The target was riboflavin kinase from Desulfurococcaceae.

Target sequence: MYLVLRGEVVEGFGVGAKYVTMPSYNILLTELLDGVPYPGTLNIRINSTYEELVKNCTPSNIKSIVVGGEERGGFYYWFGEILGKENLWVLVTRPHLSKHEPDIIEVLAEENLREKLSLRNGSEITLKIYCGELTSSRK

Starting nanobody (VHH), numbered sequentially along the chain: QVQLVESGGGLVQAEGSLRLSCLVSGDVFSEALLGWYRQAPGKQREFVARISSDGNTKYADSVRGRFTISKDNSKKTLYLQMGSLQPEDTAVYYCRLTYASIYWGQGTQVTVSS

Here is the predicted structure of the unmutated complex.
Amino acid sequence: MYLVLRGEVVEGFGVGAKYVTMPSYNILLTELLDGVPYPGTLNIRINSTYEELVKNCTPSNIKSIVVGGEERGGFYYWFGEILGKENLWVLVTRPHLSKHEPDIIEVLAEENLREKLSLRNGSEITLKIYCGELTSSRK
Amino acid sequence: QVQLVESGGGLVQAEGSLRLSCLVSGDVFSEALLGWYRQAPGKQREFVARISSDGNTKYADSVRGRFTISKDNSKKTLYLQMGSLQPEDTAVYYCRLTYASIYWGQGTQVTVSS
Repeated sequence: MYLVLRGEVVEGFGVGAKYVTMPSYNILLTELLDGVPYPGTLNIRINSTYEELVKNCTPSNIKSIVVGGEERGGFYYWFGEILGKENLWVLVTRPHLSKHEPDIIEVLAEENLREKLSLRNGSEITLKIYCGELTSSRK
Repeated sequence: QVQLVESGGGLVQAEGSLRLSCLVSGDVFSEALLGWYRQAPGKQREFVARISSDGNTKYADSVRGRFTISKDNSKKTLYLQMGSLQPEDTAVYYCRLTYASIYWGQGTQVTVSS
């Protein structure tokens, strides 16, 4: 099962690059992406909330991660593709402790997506995200 | 449920060829990211090749031009055509499927003798 959603590229300062480059997160994200992530995320405003996205398309859930012996916040993630002339394999994330508005999700990849796709704030993208199997956990 | 079964490994002379297959159970094959990895004795598992749902491919530099990844959606089978094999290609080869989760096969041994 998959979900297709449209989103608008928004200002992407700060927090994404920081957590992508932290050693424990970077190792995990590298394994998930099958490659070293570009040190930054593409911030996307969607027409709903991340809570509705989680409800309608079951993510993988990293509850926490240990950094230097301390437990740190985890994140939801989905494997997906940015749809276009060529589809680009990406990781879509929502950190549990994110301070972004609920309609913001973060997309990361091996490449600088803004440069590769010539994106700027206000650009529209189309995402295809892959949904986990529904057990009893979503209810 | 997703299960991956590799086959086609074996012993081959240098400069020879092999074709690996990975049969995938489950309905997600055509949508998934599919790939081959290998692990030589005493080394970390390394990326070899991948193919996306729309057919785009990526190769490790060490195999580009010699290996070809392909798939057959109707047979739910991923392939790796390996040509111009060298002793340094000796490894256990694993198929991998990525969709909502990551799935690995059991591996198939490829041994290239000089």

The structures and binding effects described here came from computational prediction, not from measurement.

## Variant 1: position 31

The edit p.Glu31Tyr, in the binder's CDR1, ranked lower than the starting design, which stayed the running best. Binder Glu31 had formed a salt bridge with target Lys128 and used its backbone to hydrogen-bond to target Tyr130. Tyrosine keeps that backbone but replaces the negative charge with a bulky ring. The variant could not be placed reliably on the target, and loss of the charge pair was a plausible cause.

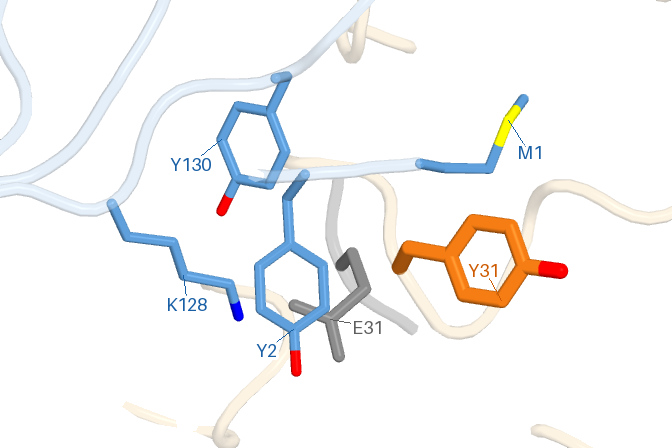
The p.Glu31Tyr site is shown with the old side chain in gray, the new one in orange, and target Met1, Tyr2, Lys128 and Tyr130 in blue. In every panel, a dashed line is a polar contact in that particular model; the discussion ignores those that don't recur across predictions.

## Variant 2: positions 33, 58 and 101

Together, p.Leu33Trp, p.Lys58Ile and p.Ser101Thr were predicted to weaken binding and were not kept. In the binder, Leu33 (CDR1) had rested against target Trp89, Lys58 (CDR2) had paired with target Glu110, and Ser101 (CDR3) had only grazed target Phe79. The variant's binding mode was uncertain. Tryptophan may have been too large beside Trp89, and isoleucine cannot form a salt bridge, but the edits' effects could not be separated.

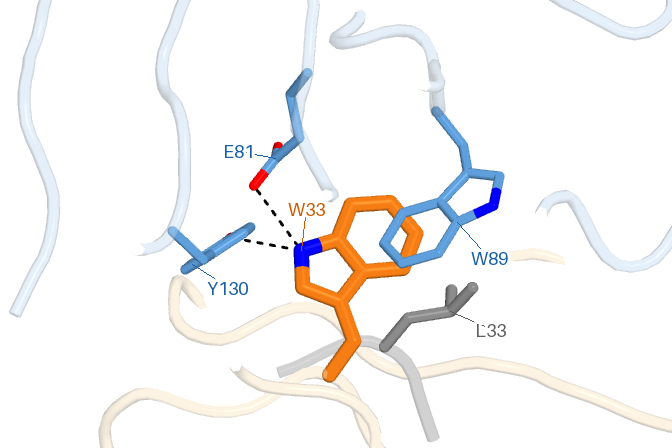
The p.Leu33Trp site is shown with target Glu81, Trp89 and Tyr130.

## Variant 3: position 99

The CDR3 edit p.Tyr99Lys was predicted to be tolerated, leaving the running best unchanged. Binder Tyr99 had lain against target Tyr130 and hydrogen-bonded to the backbone of target Met1. Lysine lost the hydrogen bond but kept the packing, presumably through its long hydrocarbon stem. Neither the aromatic ring nor the bond to Met1 appeared essential.

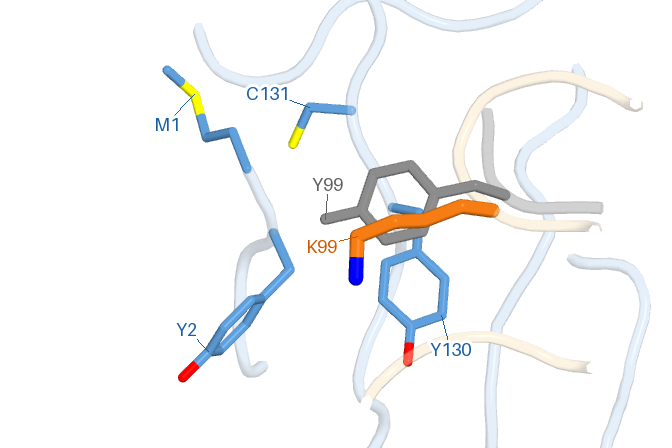
Target Met1, Tyr2, Tyr130 and Cys131 accompany this view of p.Tyr99Lys.

## Variant 4: position 101

With p.Ser101Arg, the design ranked about level with the running best and did not replace it. Like the serine before it, the binder's arginine made only glancing contact with target Phe79. That such a change in size and charge mattered so little suggested a position at the rim of the interface, with room for a flexible side chain.

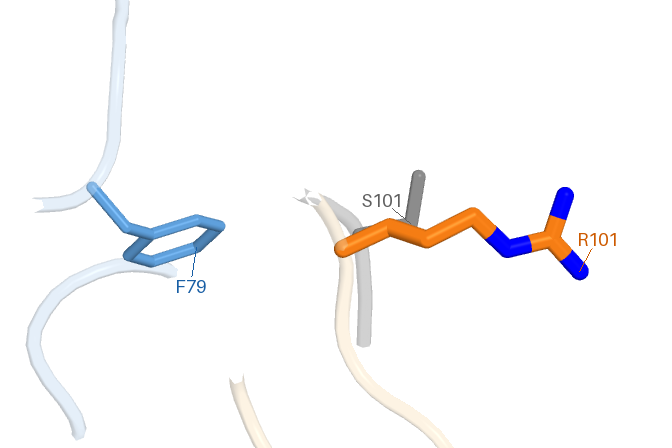
The p.Ser101Arg site is shown with target Phe79.

## Variant 5: position 50

The CDR2 edit p.Arg50Tyr was predicted to be severely damaging and was discarded. Binder Arg50 had formed salt bridges with target Asp34 and Glu110, both in loops, and a hydrogen bond to the Asp34 backbone. With tyrosine, no dependable arrangement of the complex emerged. A rigid, neutral ring was probably a poor substitute for a flexible positive side chain facing this acidic patch.

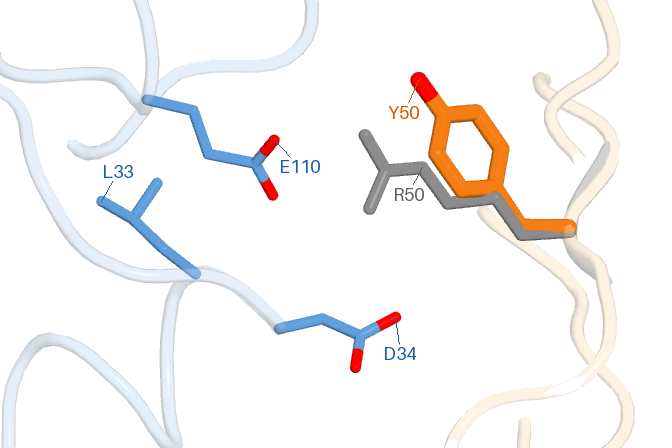
The p.Arg50Tyr variant is laid onto the earlier design's pose, with target Leu33, Asp34 and Glu110.

## Variant 6: positions 31, 54 and 99

Combining p.Glu31Leu, p.Asp54Met and p.Tyr99Trp made the modelled interface deteriorate sharply, and the set was dropped. Leucine removed the charge that had paired with target Lys128. Methionine replaced the binder's CDR2 aspartate, which had lain against target Asn87 and hydrogen-bonded to its backbone. Tryptophan enlarged the ring that had rested on target Tyr130. The variant had no well-defined pose. The result was consistent with a need for negative charge at binder position 31, although any of the edits could have contributed.

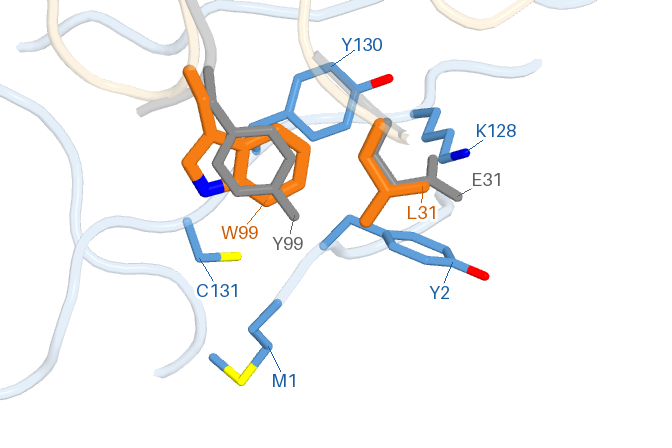
The p.Tyr99Trp and p.Glu31Leu sites are shown with target Met1, Tyr2, Lys128, Tyr130 and Cys131, the variant being laid onto the earlier design's pose.

## Variant 7: position 98

The CDR3 edit p.Thr98Gln was predicted to destabilize the complex and was not carried forward. Binder Thr98 had nestled against target Phe79 and Trp89, both on strands. Glutamine is longer and ends in a polar amide, and it left the binder's placement in doubt. This aromatic surface probably suited the compact threonine and its methyl group better.

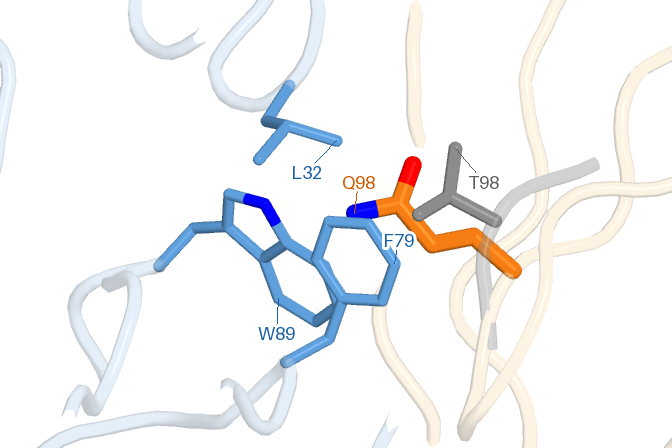
The p.Thr98Gln site is shown with target Leu32, Phe79 and Trp89.

## Variant 8: position 58

The edit p.Lys58Arg was predicted to be neutral, so the running best kept its lysine. The binder's arginine reproduced the salt bridge with target Glu110. Either long, positive side chain could apparently serve that carboxylate.

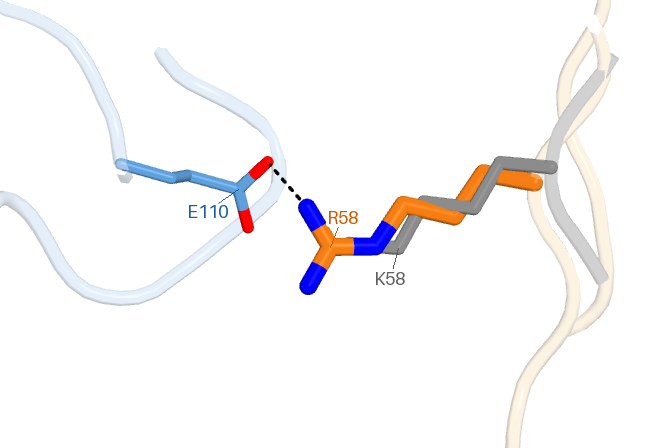
This view of p.Lys58Arg includes target Glu110.

## Variant 9: positions 50 and 101

The pair p.Arg50Ser and p.Ser101Gly ranked far lower than the running best and was set aside. Serine is too short and lacks the charge to replace binder Arg50 at target Asp34 and Glu110. Glycine removed a marginal contact with target Phe79 and may have loosened CDR3. The binder's position became uncertain. Given the result with tyrosine, losing Arg50 was the likelier cause, though a contribution from glycine could not be excluded.

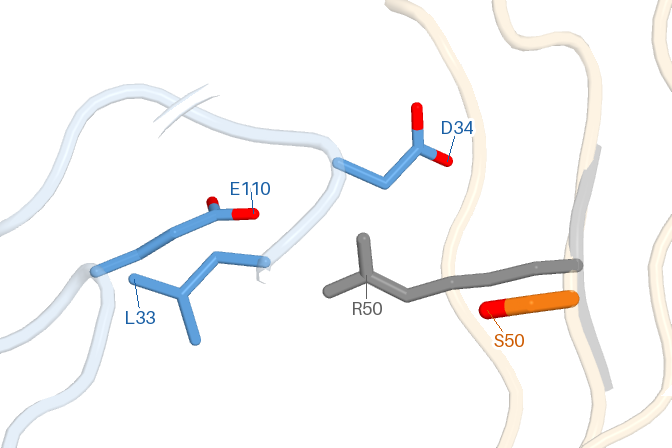
The p.Arg50Ser site is shown with target Leu33, Asp34 and Glu110.

## Variant 10: positions 50 and 53

Introducing p.Arg50Leu with p.Ser53Arg was predicted to weaken binding greatly, and neither edit was retained. Leucine put a nonpolar group where binder Arg50 had met the acidic patch. Binder Ser53, in CDR2, had hydrogen-bonded to target Glu81. An arginine there could in principle pair with that glutamate, but no trustworthy pose was obtained. The added charge did not make up for the loss at position 50, and its own effect remained unknown.

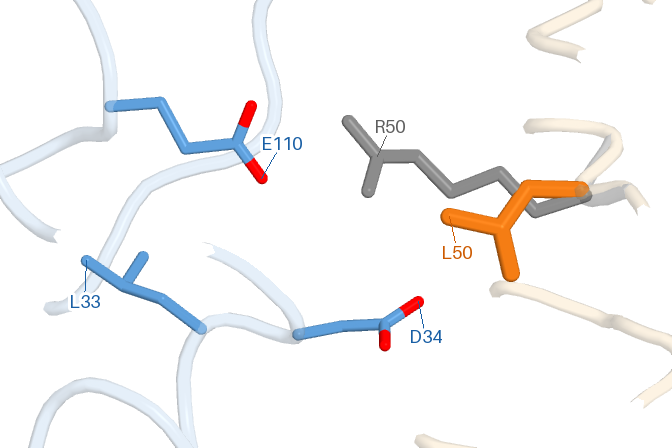
Laid onto the earlier design's pose, p.Arg50Leu is shown with target Leu33, Asp34 and Glu110.

## Variant 11: position 100

The CDR3 edit p.Ala100Ile was predicted to destabilize the complex severely and was rejected. Binder Ala100 had lightly brushed target Ser60, Phe79, Tyr130, Cys131 and Gly132. With isoleucine, the model gave no reliable binding mode. Light contact on several sides may have indicated a confined space, poorly shaped for a bulky side chain that branches next to the backbone.

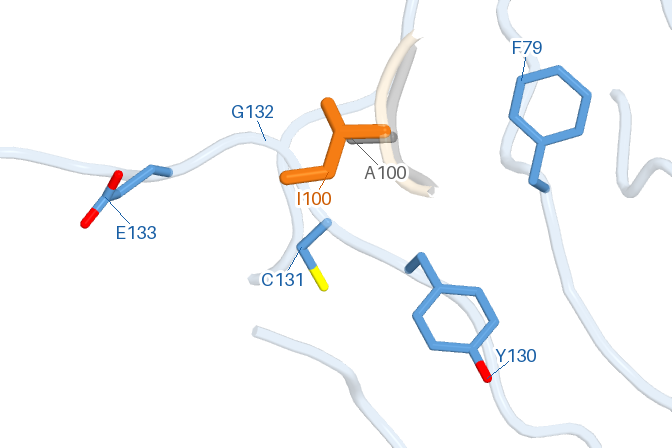
The p.Ala100Ile site is shown with target Phe79, Tyr130, Cys131, Gly132 and Glu133.

## Variant 12: position 56

The CDR2 edit p.Asn56Thr left the ranking essentially unchanged and was not adopted. Binder Asn56 had skimmed target Glu86 and Asn87, whereas threonine settled against Glu86. Firmer contact with this loop brought no evident predicted gain, perhaps because it lay at the edge of the site.

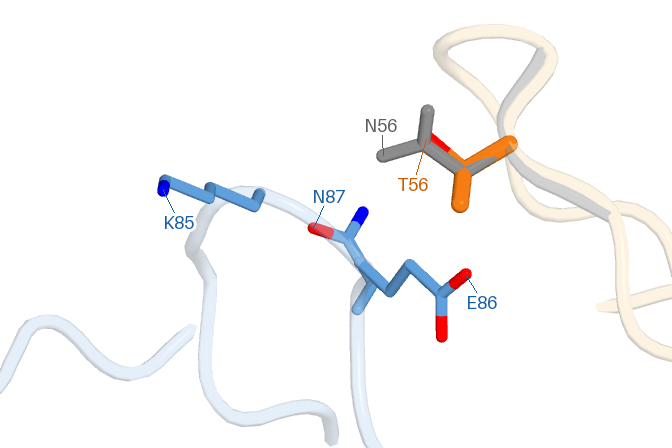
The p.Asn56Thr site is shown with target Lys85, Glu86 and Asn87, the old binder being laid onto the new pose.

## Variant 13: position 102

The CDR3 edit p.Ile102Phe was predicted to strengthen binding, and this variant became the running best. Binder Phe102 lay against the same partners as the isoleucine had, target Leu32 in a helix and target Phe79. Its broad ring probably covered this hydrophobic patch more fully. Elsewhere, binder Arg50 gained a hydrogen bond to the backbone of target Leu33, while binder Asp54 came close to target Glu81, a potentially repulsive pairing of negative charges.

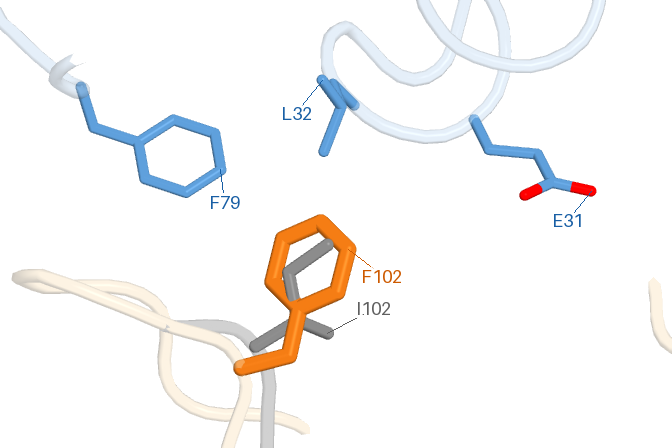
The p.Ile102Phe site is shown with target Glu31, Leu32 and Phe79.

## Variant 14: positions 58, 100 and 103

On the Phe102 background, p.Lys58Glu, p.Ala100Ile and p.Tyr103Ser together ranked far lower, and the running best stood. Binder Lys58 had paired with target Glu110 and, in this background, also hydrogen-bonded to the backbone of target Asp34. Glutamate reversed its charge, inviting repulsion. Binder Tyr103, in CDR3, had made no consistent target contact. The variant's pose was unresolved. Isoleucine at position 100 had already been severely damaging by itself in the predictions, so the result said little about the other two edits.

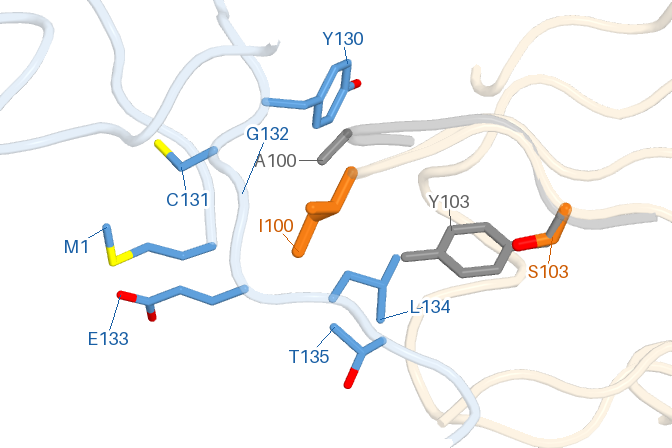
The p.Ala100Ile and p.Tyr103Ser sites are shown with target Met1 and Tyr130 through Thr135, the variant being laid onto the earlier design's pose.

## Variant 15: positions 99, 100 and 101

With p.Tyr99Met, p.Ala100Asn and p.Ser101Arg, the modelled interface improved, and all three edits entered the running best. Binder Met99 kept the packing against target Tyr130 but gave up the tyrosine's hydrogen bond and packing with target Met1. Binder Asn100 sat against target Gly132, where alanine had made only light contact. Binder Arg101 still just grazed target Phe79. Elsewhere, binder Glu31 lost contact with target Tyr2, and binder Asp54 no longer lay close to target Glu81.

Unlike isoleucine, asparagine is polar and branches farther from the backbone, which may have let it fit beside the target loop. Relief of the like-charge pairing may also have helped. The arginine had made no clear difference alone in the starting design, but no single edit could be credited here.

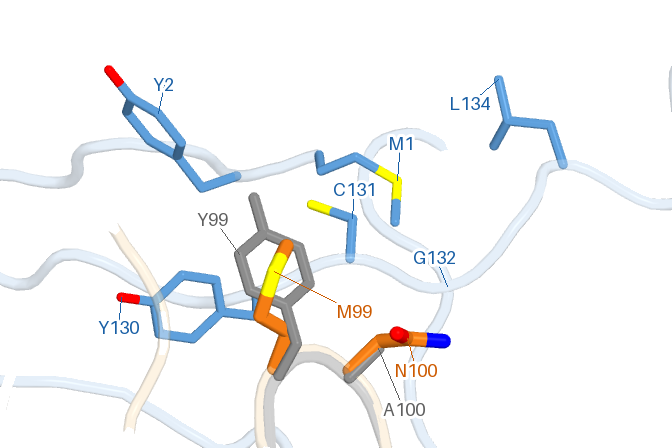
The p.Tyr99Met and p.Ala100Asn sites are shown with target Met1, Tyr2, Tyr130, Cys131, Gly132 and Leu134.

## Variant 16: positions 33 and 52

The pair p.Leu33Tyr and p.Ser52Thr was predicted to be advantageous and became the running best. Binder Tyr33 preserved the leucine's contact with target Trp89 and also reached target Asp34, lying against it and forming a hydrogen bond. Neither serine nor threonine at binder position 52, in CDR2, touched the target consistently. The tyrosine's ring and hydroxyl offered the more direct explanation, although the edits were not tested separately.

Other contacts shifted as well. Binder Asp54 gained a further hydrogen bond to target Asn87, and binder Asn100 came to rest on target Tyr130. Binder Arg50 lost its salt bridges with target Asp34 and Glu110 and its hydrogen bond to the target Leu33 backbone. Those contacts thus seemed dispensable once other binder residues, Tyr33 among them, engaged the acidic patch.

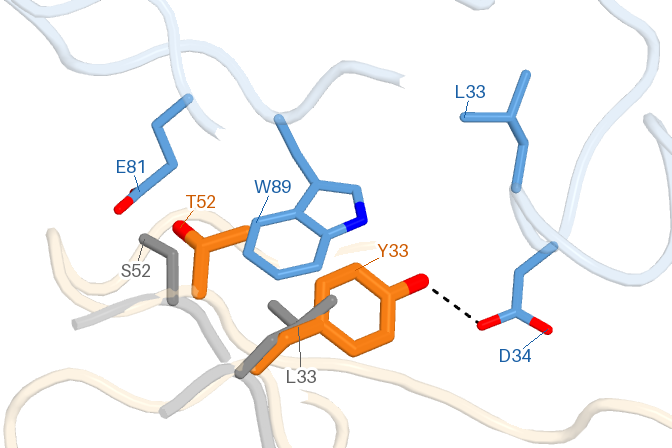
The p.Leu33Tyr and p.Ser52Thr sites are shown with target Leu33, Asp34, Glu81 and Trp89.

## Overall best design

Variant 16 was the overall best, ranking far higher than the starting design with a confidently predicted interface. It carried p.Leu33Tyr, p.Ser52Thr, p.Tyr99Met, p.Ala100Asn, p.Ser101Arg and p.Ile102Phe.

Final sequence: QVQLVESGGGLVQAEGSLRLSCLVSGDVFSEAYLGWYRQAPGKQREFVARITSDGNTKYADSVRGRFTISKDNSKKTLYLQMGSLQPEDTAVYYCRLTMNRFYWGQGTQVTVSS

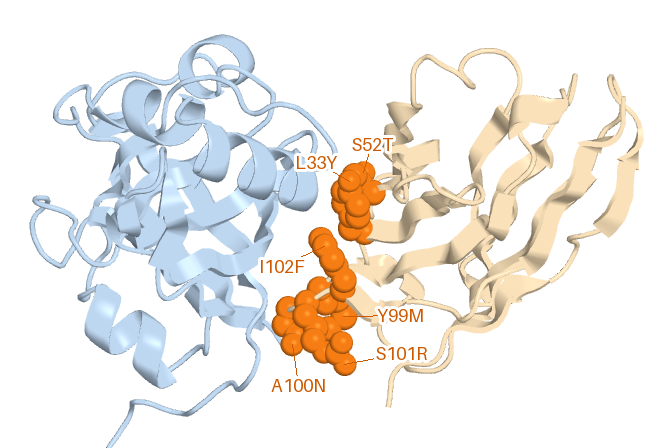
The whole final complex is shown with the target in pale blue, the binder in pale orange, and the side chains that differ from the start as orange spheres.

## What the predictions favored

On the target's hydrophobic surface, the predictions favored close fit from CDR3: a compact Thr98 against target Phe79 and Trp89, and an aromatic Phe102 against target Leu32 and Phe79. Binder position 99 accepted tyrosine, lysine or methionine along target Tyr130. Position 100 accommodated alanine or asparagine beside target Tyr130, Cys131 and Gly132. Positions 56 and 101 allowed the conservative or flexible replacements tested alone there.

Around target Asp34 and Glu110, the predictions favored hydrogen-bond donors and positive charge. In the final model, Asp34 was engaged by binder Tyr33, Arg96 and Lys58 and by framework Tyr37 and Phe47. Glu110 paired with Lys58, for which arginine had been an even exchange. Binder Glu31 supplied a negative partner for target Lys128, while the small polar Ser53 and Asp54 hydrogen-bonded to target Glu81 and Asn87, respectively.

The clearest changes to avoid were isoleucine at binder position 100, glutamine at 98, and tyrosine at 31 or 50. Every variant that removed the native charge at 31, 50 or 58 ranked lower, though most carried other edits too. The predictions therefore favored keeping those charges, with the caveat that Arg50 had lost its salt bridges in the final model and was never replaced in that setting.